Interviewer: What surface does the binder cover?

Designer: It covers a strand of the target, a cysteine hydrolase family protein from Pseudomonas aeruginosa, along with neighbouring strands, loops and helices. All structures and outcomes here are computed, not measured.

Interviewer: The target sequence is: MDELLWAHDIETLLIAGATTSGVVLTTVRQAFDLDYQLVVLRDGCVDGDAELHDYLMARVISDHATITEIDEVAKTLRM

The starting 81-residue minibinder is: SLSLRMRVDKPDPFEPDLDADDPRMQRAAQKLLDLPRETGAVAPVRTVAAFIELMRRGRPFRFAVIDEDGSPPPDLEIEAQ

Structure prediction before any mutation:
């Protein structure tokens, strides 16, 4: 992480990318250990194995982060 | 006001390449492009093609929620979907 910008004043991280089972999962689990409020953007995540993607979102990532969609976050941040 | 700061981290060398033409890749990239546009945030990547290229390299996107005036950001109340 970039210690100058991220660790100083940041409490919430939004996470997305490819693949869900690879770097997304790794990032979620590492950030969880650093006490961030985590949000995973399920419609911003992709995996070549769609069943694995759904399983990980429902059964693993959900225990570490709030899972939502991009439109919901945009509504919250537009305040 | 709140804003987003996007980061692109190191690639995972074990990630398989995904097809750039995969409709799921296209849809996800379009939605990610819309996030800074709908929130007024500054994004270092401005096209669907650029987002797809980063995704194909197995690089996660992290968006930090920050307060532009230097105040600590509030905890967000975000509904699970």
């Amino acid at each position: 992480m970039d210690e100058l910008l991220w660790a100083h004043d940041i409490e919430t991280l939004l996470i997305a990318g490819a693949t869900t089972s690879g770097v997304v999962l790794t990032t979620v689990r590492q950030a969880f250990d650093l006490d961030y409020q985590l949000v995973v953007l399920r419609d911003g995540c992709v995996d070549g194995d769609a069943e694995l993607h759904d399983y990980l979102m429902a059964r693993v990532i959900s225990d570490h982060a709030t899972i939502t969609e991009i439109d919901e976050v945009a509504k919250t941040l537009r305040m | 006001s709140l804003s987003l700061r996007m980061r692109v981290d190191k690639p995972d060398p074990f990630e398989p390449d995904l097809d750039a033409d995969d409709p799921r890749m296209q849809r996800a990239a379009q939605k990610l492009l819309d996030l800074p546009r709908e929130t007024g945030a500054v994004a270092p990547v401005r096209t669907v093609a650029a987002f797809i290229e980063l995704m194909r390299r197995g690089r996660p996107f992290r968006f930090a929620v920050i307060d532009e005036d230097g105040s600590p950001p509030p905890d967000l109340e975000i509904e699970a979907q």

How do they meet?

Designer: The binder's second strand pairs with the target, with Phe61, Phe63 and Val65 making backbone hydrogen bonds to target Ala16, Leu14 and Thr12. Its first helix lies over target Asp43, Gly44 and Val46, and its tail reaches target Thr68.

Interviewer: The first candidate is R62G/A80Q. Binder Arg62, in the second strand, rests on target Thr27, while tail residue Ala80 grazes target Thr66 and Ile67. Would it be preferred over the start?

Designer: No, the start is predicted to bind better. The candidate has no reliable placement. Glycine may make the strand too flexible, but the two edits cannot be separated.

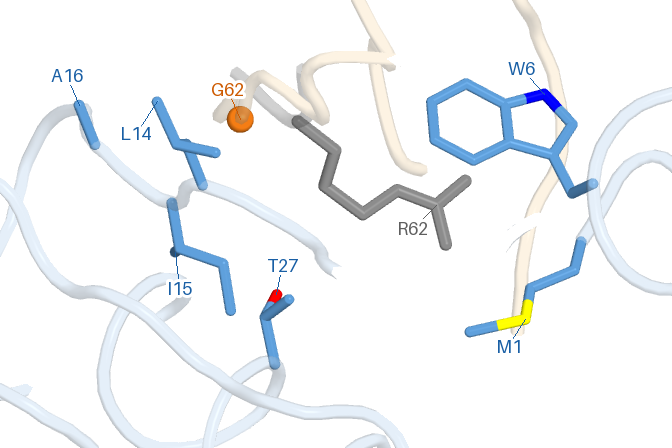
R62G is overlaid on the earlier pose near target Leu14 and Thr27, with the old side chain gray, the new orange and target residues blue. Throughout, dashed lines are the polar contacts of just the one model drawn; the text goes by what most predictions agree on, which may be fewer bonds.

Interviewer: Does R62I, replacing that same arginine against target Thr27, reduce binding?

Designer: No, it increases predicted binding and becomes the best design so far. Ile62 keeps target Thr27 and adds Leu13. A branched hydrophobic side chain probably suits both the strand and this patch.

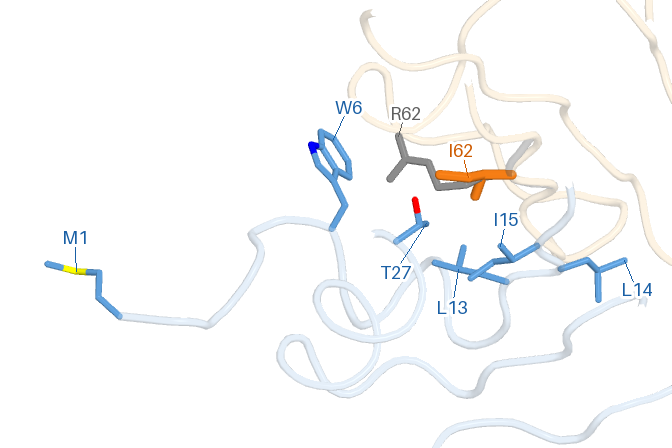
R62I is shown with target Leu13 and Thr27.

Interviewer: Binder Met55, in the second helix, contacts target Ala18 and Val46; loop residue Asp75 has no steady partner. In the model, does M55Q/D75N tighten or loosen the complex?

Designer: It loosens it greatly, leaving no dependable pose. Polar glutamine may suit that nonpolar patch poorly, though either edit could contribute.

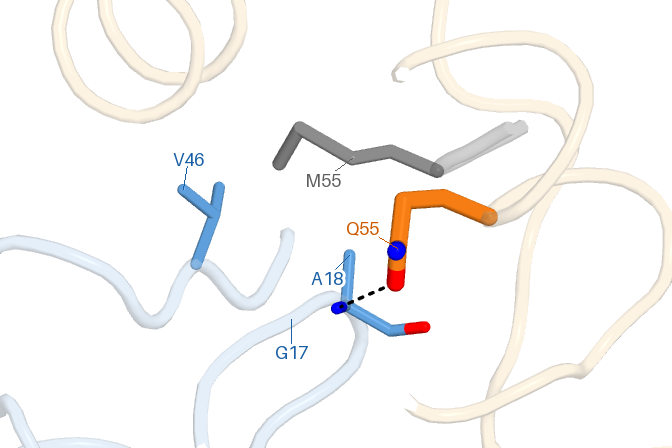
M55Q is shown with target Gly17, Ala18 and Val46.

Interviewer: Ile78, in the binder's tail, currently has no consistent contact. With I78V, is binding tightened or loosened?

Designer: Seemingly neither, in the prediction. Valine finds no steady partner either, which may be why the trim matters little. Ile78 stays.

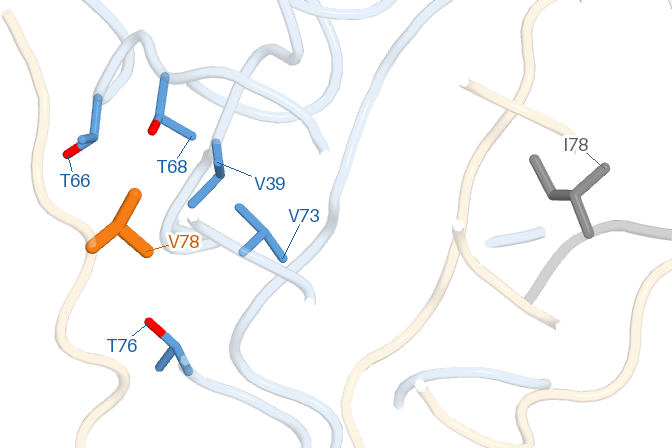
I78V is shown near target Val39 and Thr68, with the old binder overlaid on the new pose.

Interviewer: Lys31, in the binder's first helix, lies against target Asp43. Would K31R be preferred for engaging the target?

Designer: No; neither is predicted to bind better. Arginine adds a salt bridge to target Asp43 without an evident advantage, so lysine stays.

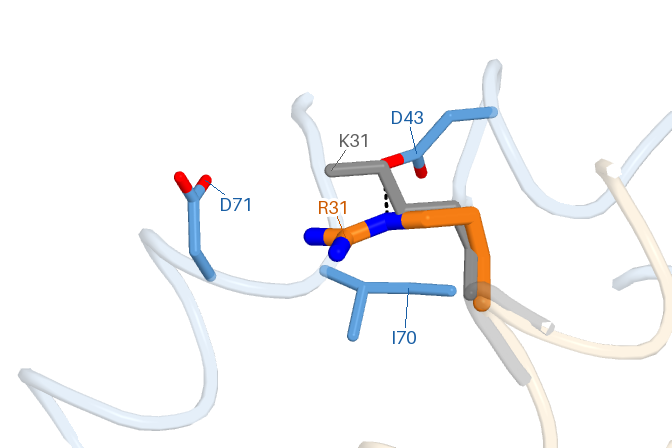
K31R is shown with target Asp43, Ile70 and Asp71.

Interviewer: Binder Ile62 touches target Leu13 and Thr27. Does I62T reduce binding?

Designer: Yes, predicted binding falls sharply, and no convincing pose emerges. Threonine is also branched and suits strands, so isoleucine's larger nonpolar surface is probably what counts.

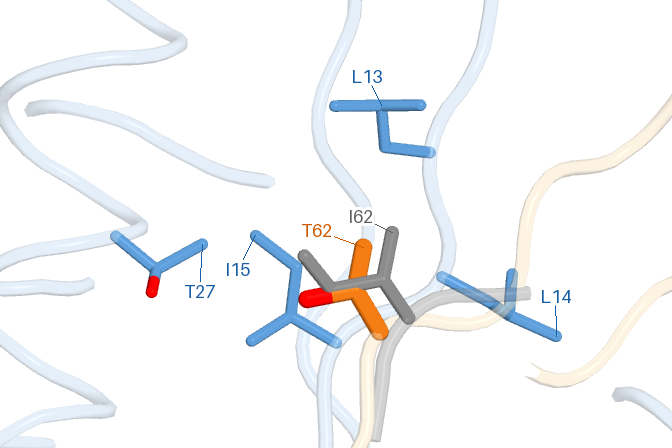
I62T is shown with target Leu13 and Thr27.

Interviewer: Binder Ala64, in the second strand, contacts target Ile10, while loop residue Pro73 has no steady contact. Does A64E/P73V tighten or loosen the modelled complex?

Designer: It tightens it greatly, and both edits carry forward. Local contacts don't explain this: Glu64 sits near the like-charged target Glu11, and Val73 has no regular partner. Elsewhere, binder Leu2 gains a backbone hydrogen bond with target Leu77, and binder Lys31 a salt bridge with target Asp43. Neither edit can take the credit alone.

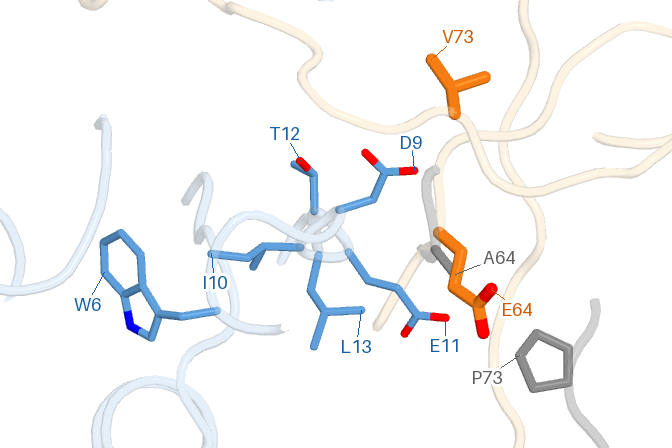
A64E/P73V is shown with target Asp9, Ile10 and Glu11.

Interviewer: Ala28, in the binder's first helix, sits on target Gly44, and binder Met55 now covers target Gly17 and Ala18. With A28S/M55Q, is binding tightened or loosened?

Designer: Loosened, by the look of the model. Ser28 adds a hydrogen bond to the backbone of target Gly44, but Gln55 keeps only target Ala18. These close-fitting sites may prefer nonpolar side chains, though the edits aren't isolated.

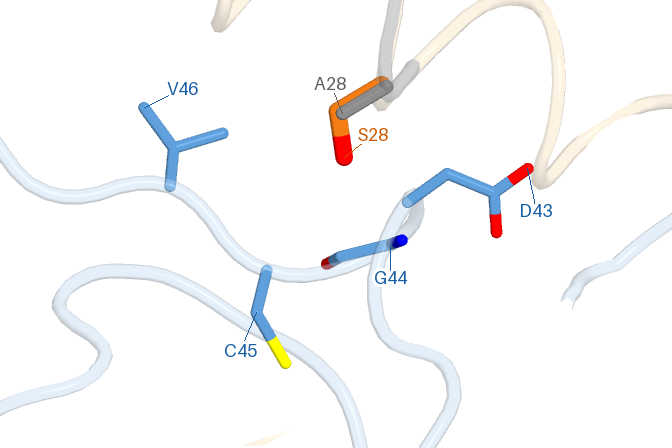
A28S is shown with target Asp43, Gly44 and Val46.

Interviewer: Binder Asp75 now brushes target Ile10. Would D75N alone be preferred over the best design so far?

Designer: No; predicted binding is about equal, so Asp75 stays. Asparagine only skims target Thr12 and Gln37. That casts suspicion on M55Q in the earlier M55Q/D75N pair, although the background has changed.

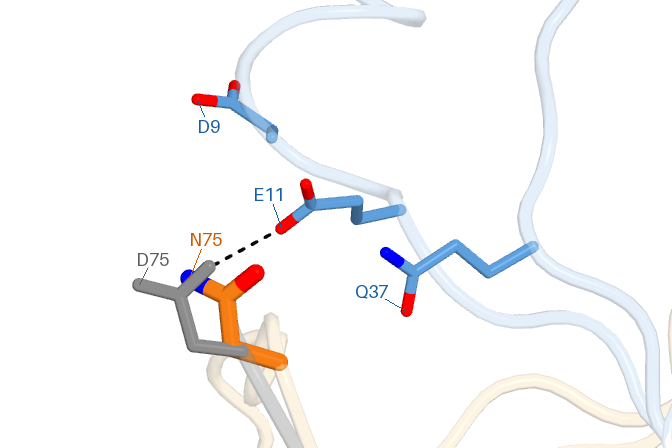
D75N is shown with target Asp9, Glu11 and Gln37.

Interviewer: Binder Met55 rests on target Gly17 and Ala18, and the backbone of tail residue Glu79 hydrogen-bonds to target Thr68. Does M55W/E79R reduce binding?

Designer: Yes, by a large margin in the prediction. Both new residues keep those contacts, while binder Pro16 and Pro36 lose target Thr19 and Ala74, respectively. Tryptophan's bulk may shift the fit, but the charge reversal could also matter.

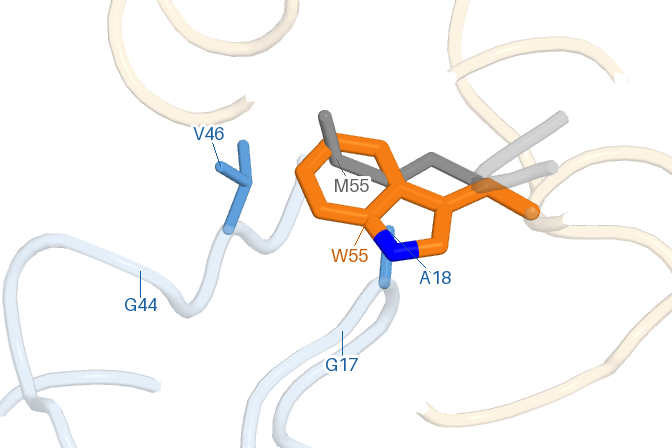
M55W is shown with target Gly17 and Ala18.

Interviewer: Asp12, in a binder loop, leans on target Val23. In the model, does D12L tighten or loosen the complex?

Designer: Neither; it is essentially unchanged, and Asp12 stays. Leucine touches the same valine, so extra hydrophobicity appears to offer little here.

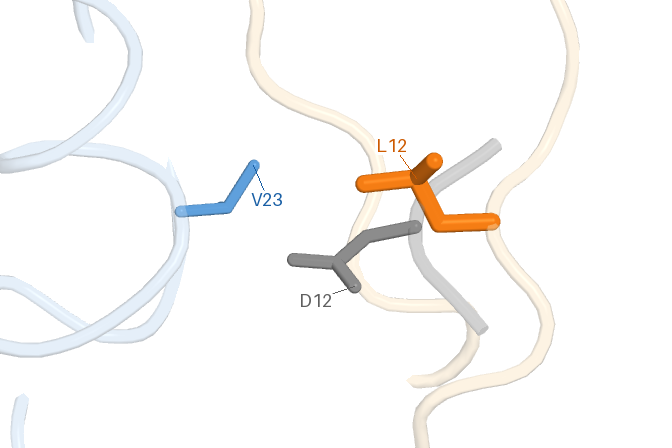
D12L is shown with target Val23.

Interviewer: The binder's Asp9, also in a loop, has no steady target contact. With D9L, is binding tightened or loosened?

Designer: Tightened, going by the prediction, making this the best design so far. Leu9 only grazes target Thr27, but binder Leu18 gains target Val46, and binder Phe63 gains target Leu41. The benefit may be indirect, through how the binder settles.

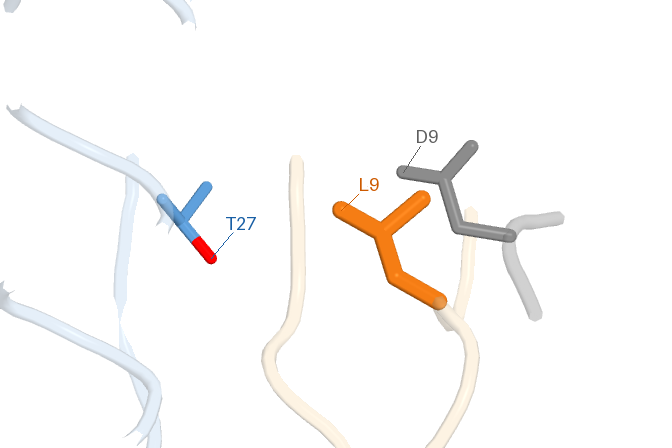
D9L is shown with target Thr27.

Interviewer: Binder Phe61 pairs with target Ala16 and lies across both Ala16 and Gly17. Would F61V be preferred?

Designer: No, the best design so far is expected to bind better. Valine keeps the backbone bond and the packing with target Ala16 but loses Gly17. A broad ring probably covers the surface at a glycine better than valine can.

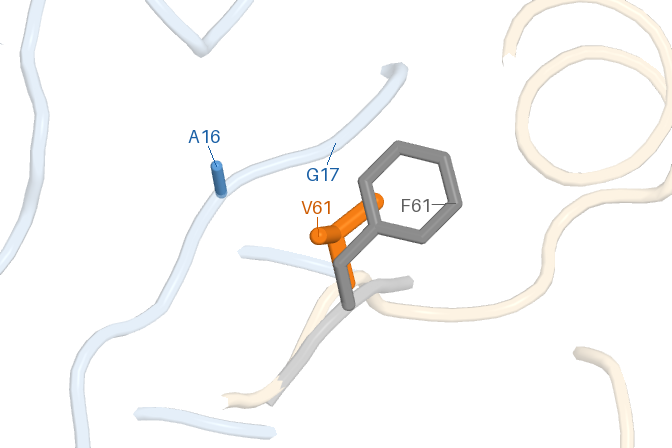
F61V is shown with target Ala16 and Gly17.

Interviewer: Binder Lys31 now touches target Ile70 and forms salt bridges with target Asp43 and Asp71. Does K31R reduce binding in this setting?

Designer: Yes, modelled binding drops steeply, although arginine keeps those partners. Binder Leu2 loses its backbone bond to target Leu77, and binder Met25 and Leu32 lose target Val46 and Ile70. The larger charged group may shift the binder. Since this edit was neutral earlier, its cost seems to depend on the surrounding design.

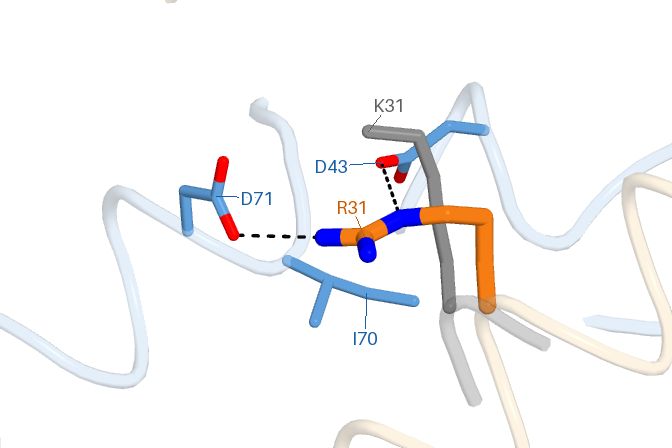
K31R is shown with target Asp43, Ile70 and Asp71.

Interviewer: Leu35, in the loop after the binder's first helix, contacts target Ile70. Does L35F tighten or loosen the computed complex?

Designer: It loosens it greatly, even though phenylalanine also reaches target Leu14, Leu41, Val73 and Ala74. Binder Pro36 loses target Ala74 and Leu77, and binder Leu2 again loses its backbone bond. The ring probably makes room for itself at the expense of other contacts.

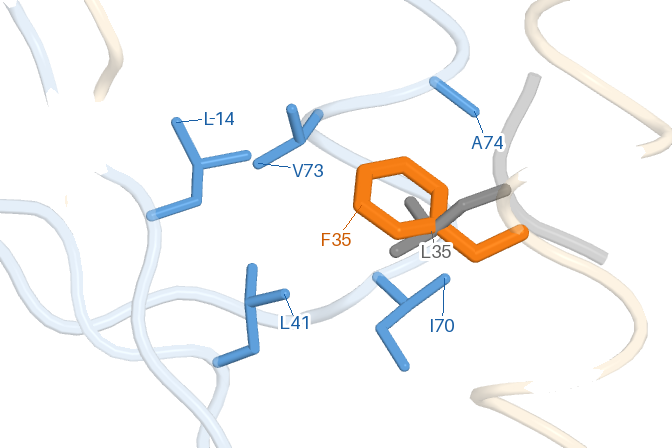
L35F is shown with target Leu14, Leu41, Ile70, Val73 and Ala74.

Interviewer: Binder Leu9 just brushes target Thr27. With L9F, is binding tightened or loosened?

Designer: Loosened, to judge from the model. Phe9 has no steady contact, and binder Phe63 loses target Leu41. Leucine's size and shape seem to matter beyond its hydrophobicity.

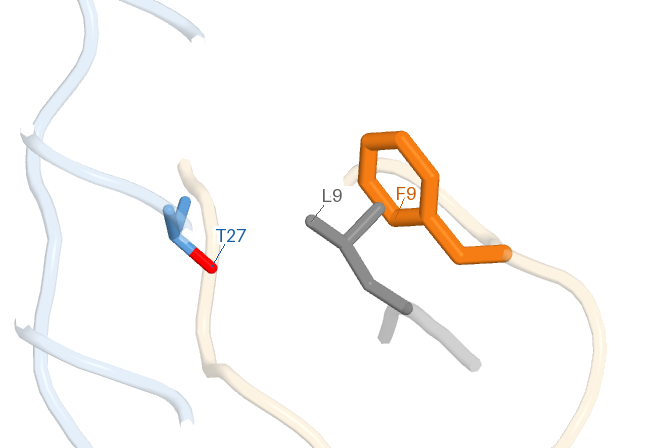
L9F is shown with target Thr27.

Interviewer: Binder Phe61 covers target Ala16 and Gly17, and binder Asp75 lightly touches target His8 and Ile10. Would F61V/D75N be preferred?

Designer: No, the best design so far is predicted to bind better. Asn75 makes backbone hydrogen bonds to target Ile10 and Gln37, but Val61 again misses target Gly17. This resembles F61V alone, suggesting that the added bonds cannot replace the ring.

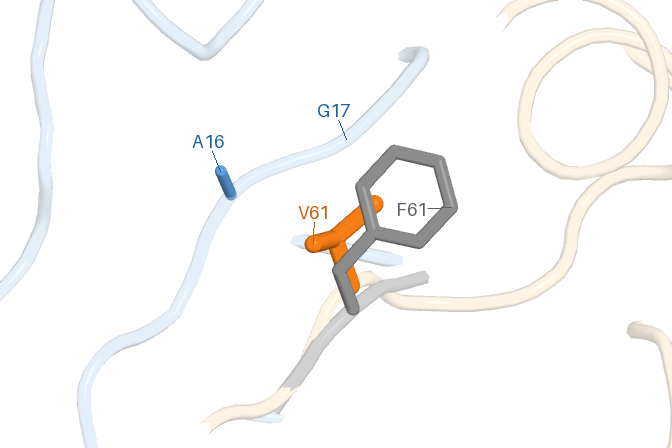
F61V is shown with target Ala16 and Gly17.

Interviewer: Binder Lys31 meets target Asp43, Ile70 and Asp71, and binder Ile78 now rests on target Val39 and Thr68. Does K31R/I78V reduce binding?

Designer: Yes, the predicted loss is large. Val78 adds target Glu72 and Val73, while Arg31 keeps both salt bridges but leaves target Ile70. Binder Leu2, Met25 and Leu32 lose the same contacts as with K31R alone, so arginine is the likely cause.

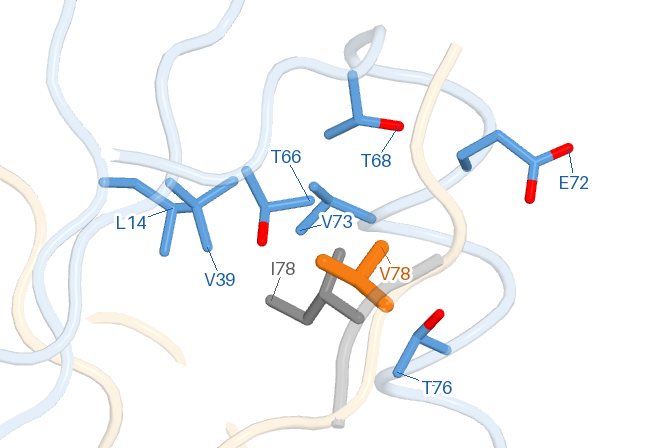
I78V is shown with target Val39, Thr68, Glu72 and Val73.

Interviewer: Which design is best overall?

Designer: The one carrying D9L/R62I/A64E/P73V. It is predicted to bind far better than the start, with a confidently modelled interface.

Its sequence is: SLSLRMRVLKPDPFEPDLDADDPRMQRAAQKLLDLPRETGAVAPVRTVAAFIELMRRGRPFIFEVIDEDGSPVPDLEIEAQ

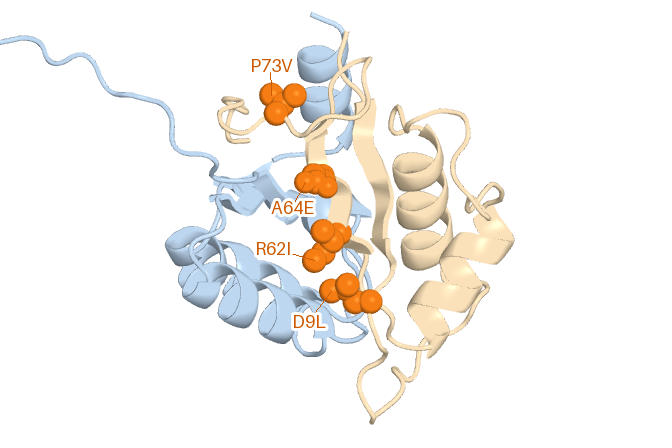
The final complex shows the target in pale blue and the binder in pale orange, with side chains that differ from the start as orange spheres.

Interviewer: What does this target want from a binder?

Designer: The predictions favor a paired strand with substantial nonpolar side chains: an aromatic ring at binder position 61 over target Ala16 and Gly17, isoleucine at 62 against target Leu13 and Thr27, and Phe63, which is never varied, on target Leu14 and Leu41.

Around that strand, they favor binder Lys31 bridging target Asp43 and Asp71, and leucine at binder positions 9 and 35. Binder Ala28 on target Gly44 and binder Met55 on target Gly17 and Ala18 look worth keeping, though that evidence comes from paired edits. Binder Glu64 and Val73 are likewise supported only together.

They disfavor threonine and probably glycine at binder position 62, valine at 61, phenylalanine at 9 or 35, and arginine at 31 in the final setting. Extra contacts at one residue are a poor guide when others disappear, and several large predicted losses coincide with losing the backbone bond between binder Leu2 and target Leu77.